# Fitting a nanobody to a carboxyltransferase domain-containing protein

The surface this nanobody covers is mostly loop, with exposed hydrophobic side chains lying beside acidic ones. It belongs to a carboxyltransferase domain-containing protein from Gammaproteobacteria.

Target sequence: MKPRIEVVAIDCLMLRLFDDIAESNMPWMLAASERLRASFAGQLIDLVPSYTTLMVHYDLLALSPAQARELINQALTGLQP

Starting nanobody: QVQLQESGGGLVQPGGSLRLSCAASGSTFSLHNYGWYRQAPGKQRELVAAIFNDGTIYYADSVKGRFTISRDNAKNTVYLQMNSLKPEDTAVYYCTARDRYTRTKYWGQGTQVTVSS

Structure prediction before any mutation:
Amino acid sequence: MKPRIEVVAIDCLMLRLFDDIAESNMPWMLAASERLRASFAGQLIDLVPSYTTLMVHYDLLALSPAQARELINQALTGLQP
Amino acid sequence: QVQLQESGGGLVQPGGSLRLSCAASGSTFSLHNYGWYRQAPGKQRELVAAIFNDGTIYYADSVKGRFTISRDNAKNTVYLQMNSLKPEDTAVYYCTARDRYTRTKYWGQGTQVTVSS
């Protein structure tokens, strides 16, 4: 897993966890989703998972883009499937 | 508690301009972050612009260069100047605020903007 963050909109970040689709990704995707929901809490507007990515739509009035990136990085720290 | 009241919406031709106002009452105006969202029929609400208490400003790509957000702390009012309006800008525009202490998010009632020839 080599996470990277791409800007999709001013209040939306794409978290790419994997380069290729594989069934082995799903436990990681689910674990990351749970961590992100806990980390963003009431500051999360929506979290949309895909096969290799998680789209994070957050409340820009509560979090700057820099703070949102930090919450993502913290959510992935020590992540286990 | 914060109450938000939008005004300035209406019908305008393409290429025209409107200025939306959001009057805030109740809590301390200068300590909150404010934003404008819009929602067209059948679409999800989208952020248009935000202005933080420290003066930092963000715009959606779709409105950059055409819309300007500002705040007047003396009048407890947030503005959205909308220039070069397009039919795609047609939506209900909502003022919103985020209270830094309670984390409560407040919404206005919305004001309709219609851009039509």

Residues are numbered sequentially along each chain, not by an antibody scheme, and mutations are always in the binder. All structures and binding effects here are computed predictions, not measurements. Each candidate is compared with the parent, the best design so far, and its mutations carry forward only where stated.

## Candidate 1

Problem: Phe52 in CDR2 rests on target Leu60, and Lys105 in CDR3 forms a salt bridge with target Asp59. What follows from Phe52 to Tyr and Lys105 to Gln?

Solution: The pair is expected to reduce affinity, and no reliable pose emerges. Neutral glutamine cannot keep the salt bridge, which may contribute.

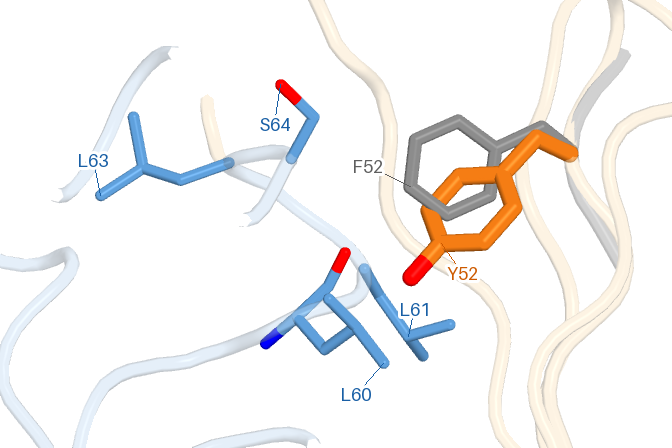
Phe52 to Tyr, laid onto the parent's pose, with the old side chain gray, the new one orange, and target Leu60, Leu61, Leu63 and Ser64 blue. Only one of the repeated predictions is pictured each time, with dashes for its possible hydrogen bonds; some don't hold up in repeat predictions, and the text doesn't count them.

## Candidate 2

Problem: Asn33 in CDR1 hydrogen-bonds to the backbone of target Leu61, while Ala97 in CDR3 has no lasting contact. How do Asn33 to Val and Ala97 to Val fare?

Solution: The calculation disfavors them. The binder's placement becomes uncertain, perhaps because valine's side chain cannot hydrogen-bond.

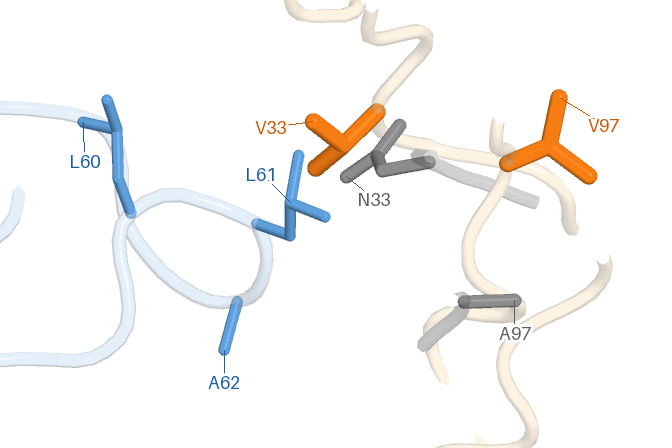
Asn33 to Val and Ala97 to Val, with target Leu60, Leu61 and Ala62.

## Candidate 3

Problem: Phe52 lies against target Leu60, and Thr104 in CDR3 has no regular partner. What about Phe52 to His with Thr104 to Arg?

Solution: This candidate is expected to enhance affinity greatly and becomes the parent. His52 hydrogen-bonds to the backbone of target Leu60, though binder Thr96 loses its packing against target Leu61. Arg104 finds no steady partner, so the new bond is the likelier cause.

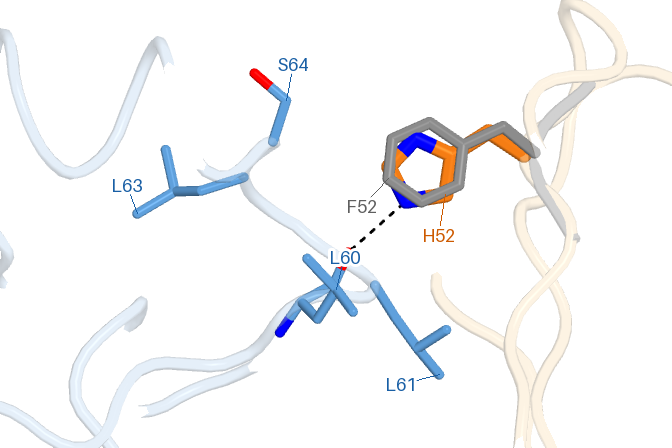
Phe52 to His beside target Leu60 and Ser64.

## Candidate 4

Problem: Tyr58 in CDR2 sits against target Ile10, Leu60 and Pro65, while Thr96 in CDR3 grazes target Leu61. What do Tyr58 to Phe and Thr96 to Phe do?

Solution: They are predicted to destabilize the complex severely, leaving no dependable pose. The lost hydroxyl or crowding at position 96 could be responsible.

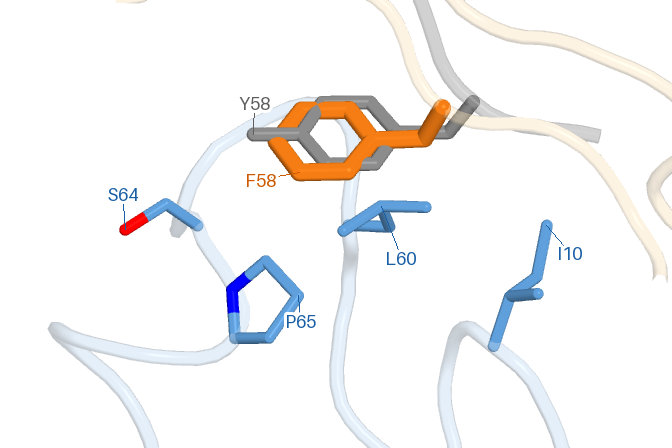
Tyr58 to Phe beside target Ile10, Leu60 and Pro65.

## Candidate 5

Problem: Arg98 in CDR3 touches target Leu61 and Ala62 and hydrogen-bonds to the backbone of target Gly42. Both it and Lys105 form salt bridges with target Asp59. How do Arg98 to Tyr and Lys105 to Arg compare?

Solution: They are predicted to be helpful, and both carry forward. Tyr98 keeps the packing but gives up the polar bonds, while Arg105 holds target Asp59 and reaches Leu61. Binder His52 now meets target Ser64, and packing on target Leu61 passes from binder Asn33 to Thr96. One positive partner for the aspartate appears sufficient.

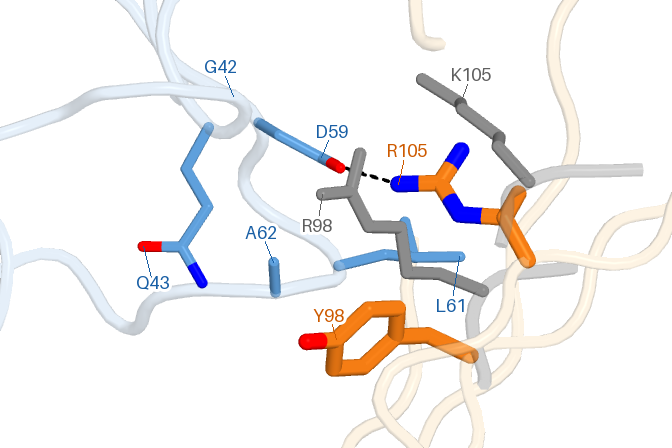
Arg98 to Tyr and Lys105 to Arg, with target Gly42, Asp59, Leu61 and Ala62.

## Candidate 6

Problem: Tyr34 in CDR1 brushes target Leu61, Thr96 presses against it, and Arg100 in CDR3 lacks a steady contact. What comes of Tyr34 to Phe, Thr96 to Ser and Arg100 to Leu?

Solution: The calculation favors the trio, giving a new parent. None of the new side chains makes much contact, but binder Asn33 and framework Tyr37 now pack against target Leu61. The smaller serine may let that leucine settle closer, although its effect is not isolated.

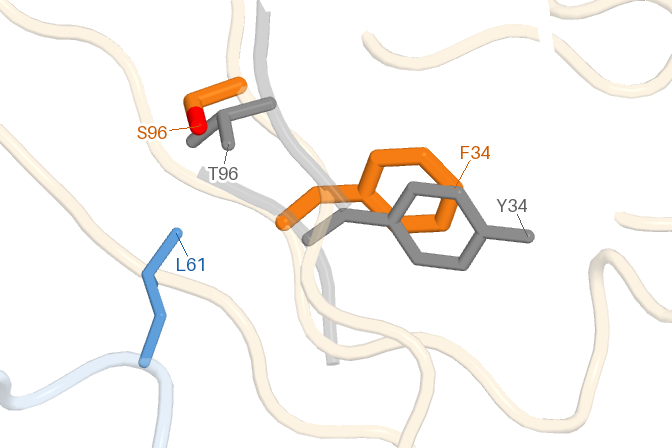
Thr96 to Ser and Tyr34 to Phe around target Leu61.

## Candidate 7

Problem: Binder Tyr59 in CDR2 skims target Ile10, Ser96 skims target Leu61, and Arg105 engages target Asp59 and Leu61. What is the effect of Tyr59 to Thr, Ser96 to Ala and Arg105 to Lys?

Solution: They are predicted to be harmless, and the parent stays. Lys105 loses the leucine contact but keeps the salt bridge, suggesting that charge matters most there. The other two positions remain marginal.

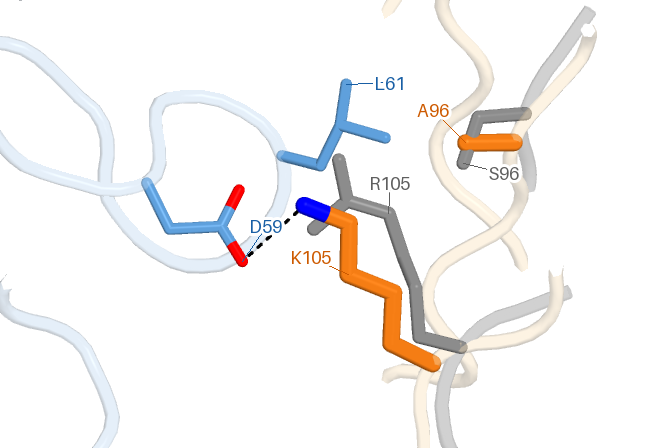
Arg105 to Lys and Ser96 to Ala, with target Asp59 and Leu61.

## Candidate 8

Problem: Phe34 grazes target Leu61, Tyr58 covers target Ile10, Leu60 and Pro65, and Arg105 pairs with target Asp59. What about Phe34 to Met, Tyr58 to Lys and Arg105 to Trp?

Solution: The set is expected to reduce affinity sharply and cannot be placed reliably. Putting charge on a hydrophobic patch while removing the salt bridge is a plausible cause.

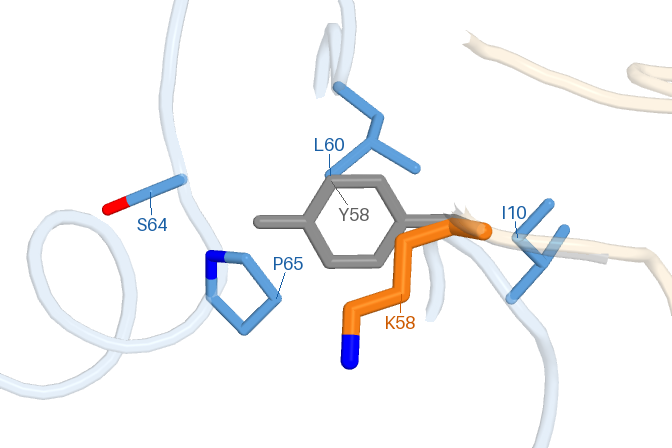
Tyr58 to Lys, laid onto the parent's pose near target Ile10, Leu60 and Pro65.

## Candidate 9

Problem: Asn33 bonds to the backbone of target Leu61, Tyr98 covers target Leu61 and Ala62, and Arg105 holds target Asp59. How do Asn33 to Asp, Tyr98 to Arg and Arg105 to Ser fare?

Solution: They are strongly disfavored by the calculation, with no clear binding arrangement. Asp33 cannot donate a side-chain hydrogen bond and Ser105 has no charge; restoring Arg98 apparently does not compensate.

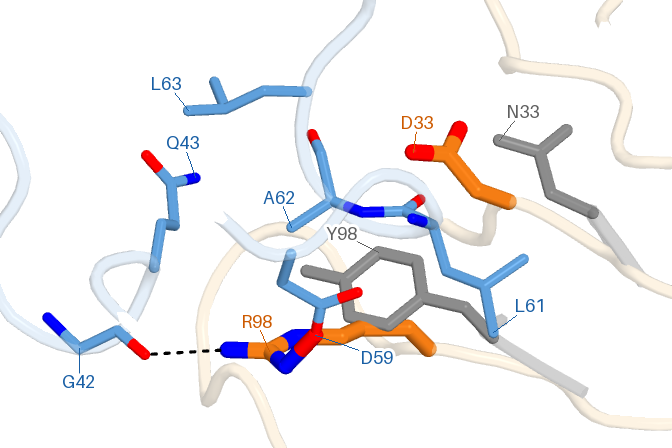
Tyr98 to Arg and Asn33 to Asp, with target Asp59, Leu61 and Ala62.

## Candidate 10

Problem: Gly35 in CDR1 lies at the edge of target Leu61, and Tyr58 meets target Ile10, Leu60 and Pro65. What follows from Gly35 to Thr and Tyr58 to Glu?

Solution: The pair is predicted to be very harmful, and the pose is unresolved. Glutamate probably suits the nonpolar patch poorly, and threonine may crowd target Leu61.

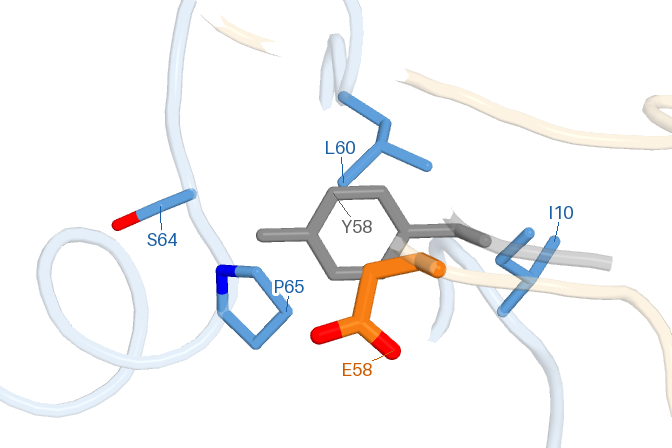
Tyr58 to Glu beside target Ile10, Leu60 and Pro65.

## Candidate 11

Problem: Binder Tyr59 lightly touches target Ile10, and Arg103 in CDR3 brushes target Gln43. What do Tyr59 to Ser and Arg103 to Asn do?

Solution: Predicted affinity is about the same, so the parent is kept. Ser59 still skims target Ile10, and Asn103 has no stable contact. Both positions seem peripheral.

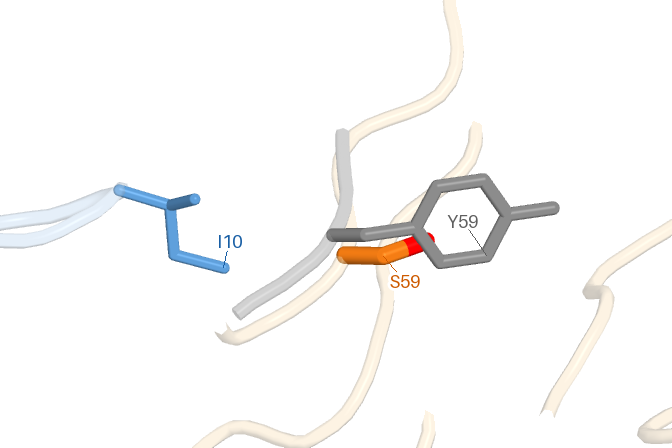
Tyr59 to Ser near target Ile10.

## Candidate 12

Problem: His52 bonds to the backbone of target Leu60, and Tyr98 rests on target Leu61 and Ala62. How do His52 to Phe and Tyr98 to Trp compare?

Solution: They are predicted to destabilize the complex. Both rings keep their packing partners, but the hydrogen bond disappears and binder Asn33 stops packing against target Leu61. Together with candidate 3, this points to the value of histidine's polar ring, though tryptophan's bulk may also matter.

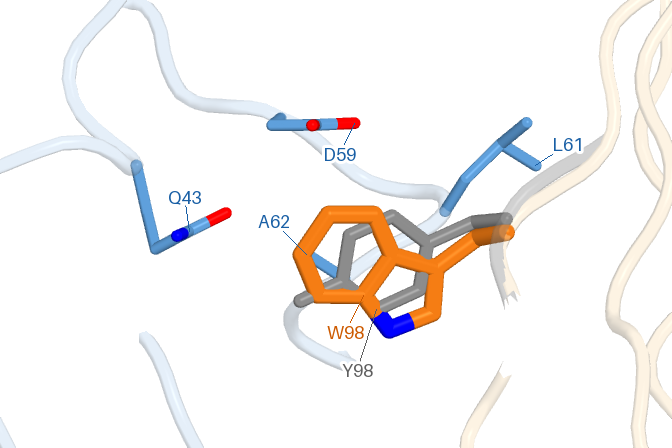
Tyr98 to Trp beside target Leu61 and Ala62.

## Candidate 13

Problem: Gly35 borders target Leu61, Tyr58 covers the patch around target Leu60, and Tyr98 meets target Leu61 and Ala62. What comes of Gly35 to Tyr, Tyr58 to Thr and Tyr98 to Phe?

Solution: The calculation heavily disfavors them and finds no trustworthy pose. A ring at position 35 may not fit, while threonine at 58 offers less packing surface.

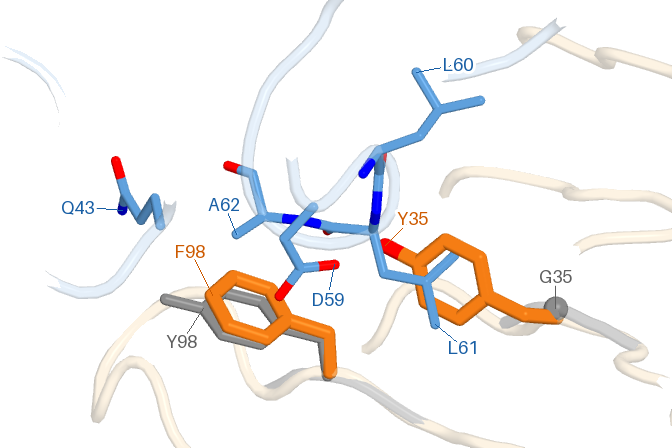
Tyr98 to Phe and Gly35 to Tyr, laid onto the parent's pose near target Leu60, Leu61 and Ala62.

## Candidate 14

Problem: Gly35 skims target Leu61, Tyr58 touches target Ile10, Leu60 and Pro65, and Arg105 pairs with target Asp59. What about Gly35 to Leu, Tyr58 to Phe and Arg105 to Gly?

Solution: These are expected to reduce affinity greatly, leaving the geometry uncertain. Glycine cannot form the salt bridge, but added bulk at 35 or the missing hydroxyl at 58 could also contribute.

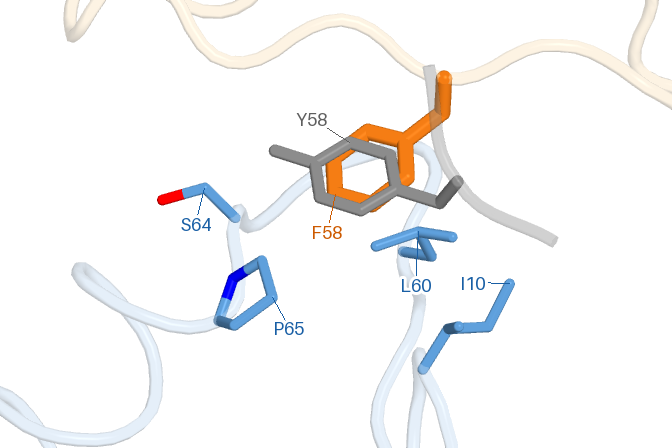
Tyr58 to Phe with target Ile10, Leu60, Ser64 and Pro65.

## Candidate 15

Problem: Asn33 and Tyr98 both contact target Leu61, the asparagine also bonding to its backbone. What is the effect of Asn33 to Tyr and Tyr98 to Ser?

Solution: The pair is predicted to destabilize the complex greatly, and no convincing pose remains. Tyrosine is probably too long to reproduce the bond, and serine too small to cover the leucine.

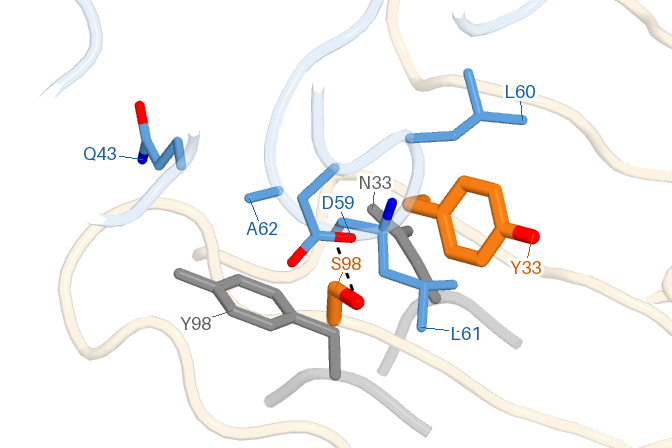
Asn33 to Tyr and Tyr98 to Ser around target Leu61 and Ala62.

## Candidate 16

Problem: Gly35 grazes target Leu61, binder Tyr59 grazes target Ile10, and Tyr98 lies over target Leu61 and Ala62. How do Gly35 to Asn, Tyr59 to Trp and Tyr98 to Asn fare?

Solution: They are predicted to be highly harmful. The new contacts cannot be assigned, but polar amides would likely make poor neighbors for the leucine's side chain.

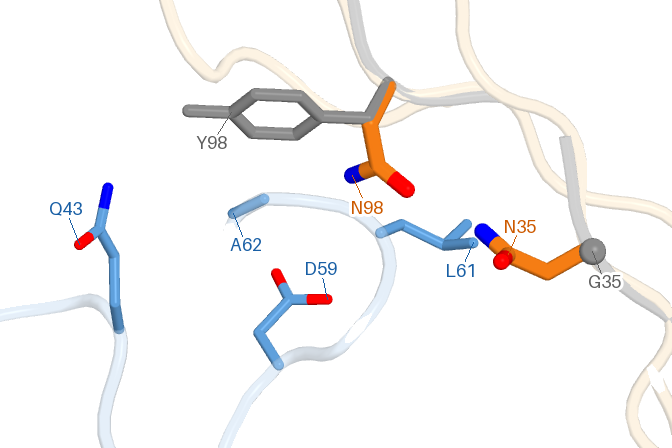
Tyr98 to Asn and Gly35 to Asn around target Leu61 and Ala62.

## Candidate 17

Problem: Tyr101 in CDR3 has no consistent contact, while Arg105 engages target Asp59 and Leu61. What do Tyr101 to Thr and Arg105 to Lys do?

Solution: They are predicted to be harmless, without displacing the parent. Lys105 keeps both the salt bridge and the leucine contact, again suggesting that either positive side chain serves.

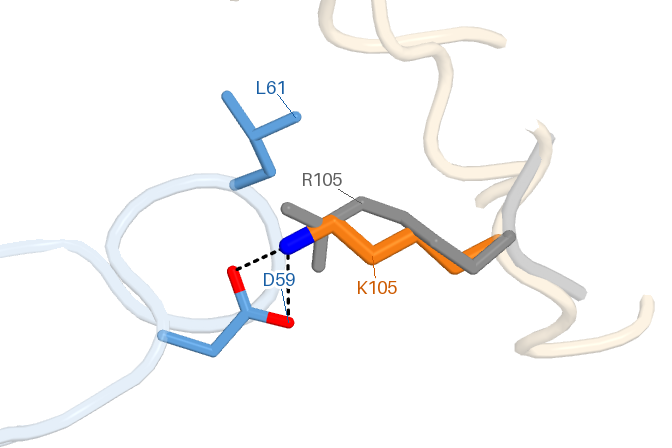
Arg105 to Lys beside target Asp59 and Leu61.

## Candidate 18

Problem: Asn33 packs against and hydrogen-bonds to target Leu61, Phe34 brushes that leucine, and binder Tyr59 skims target Ile10. What follows from Asn33 to Gly, Phe34 to Tyr and Tyr59 to Phe?

Solution: The calculation strongly disfavors this candidate. Gly33 loses the bond and scarcely reaches target Leu61. The other two positions stay marginal, so removing the asparagine is the likeliest cause.

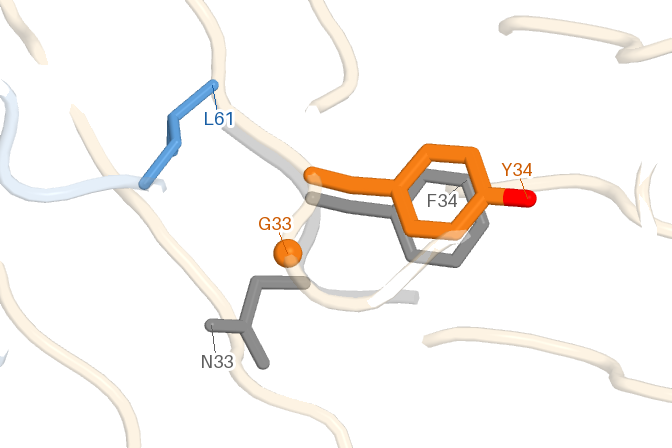
Asn33 to Gly and Phe34 to Tyr near target Leu61.

## What this target wants

Candidate 6 is the best design overall, with predicted binding far better than the start. It carries Tyr34 to Phe, Phe52 to His, Thr96 to Ser, Arg98 to Tyr, Arg100 to Leu, Thr104 to Arg and Lys105 to Arg.

Final nanobody: QVQLQESGGGLVQPGGSLRLSCAASGSTFSLHNFGWYRQAPGKQRELVAAIHNDGTIYYADSVKGRFTISRDNAKNTVYLQMNSLKPEDTAVYYCSAYDLYTRRRYWGQGTQVTVSS

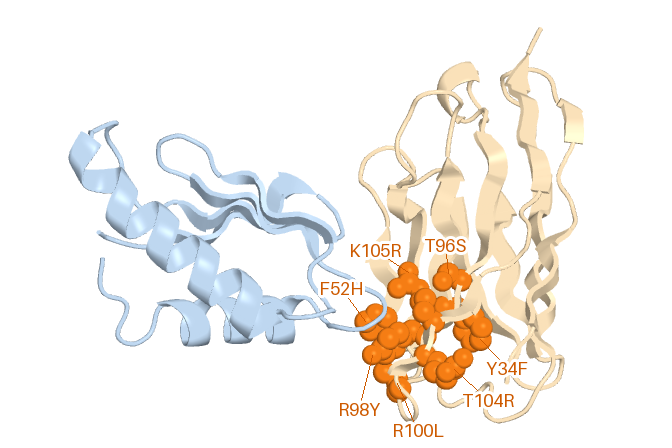
The final complex, with the target pale blue, the binder pale orange, and side chains that differ from the start as orange spheres.

The predictions favor a binder that surrounds target Leu60 and Leu61 while hydrogen-bonding to their backbone through His52 and Asn33. Binder Tyr37 and Tyr98 supply aromatic surface for target Leu61. Binder Tyr58 and framework Leu47 cover target Ile10 and Leu60. A positive side chain at binder position 105, arginine or lysine, pairs with target Asp59. Binder positions 59, 101 and 103 appear to tolerate smaller polar residues.

The predictions argue against replacing binder Asn33 or Tyr58, enlarging Gly35, removing the charge at 105, or putting a small polar residue at 98. These mutations always came with others, so each individual preference remains an inference.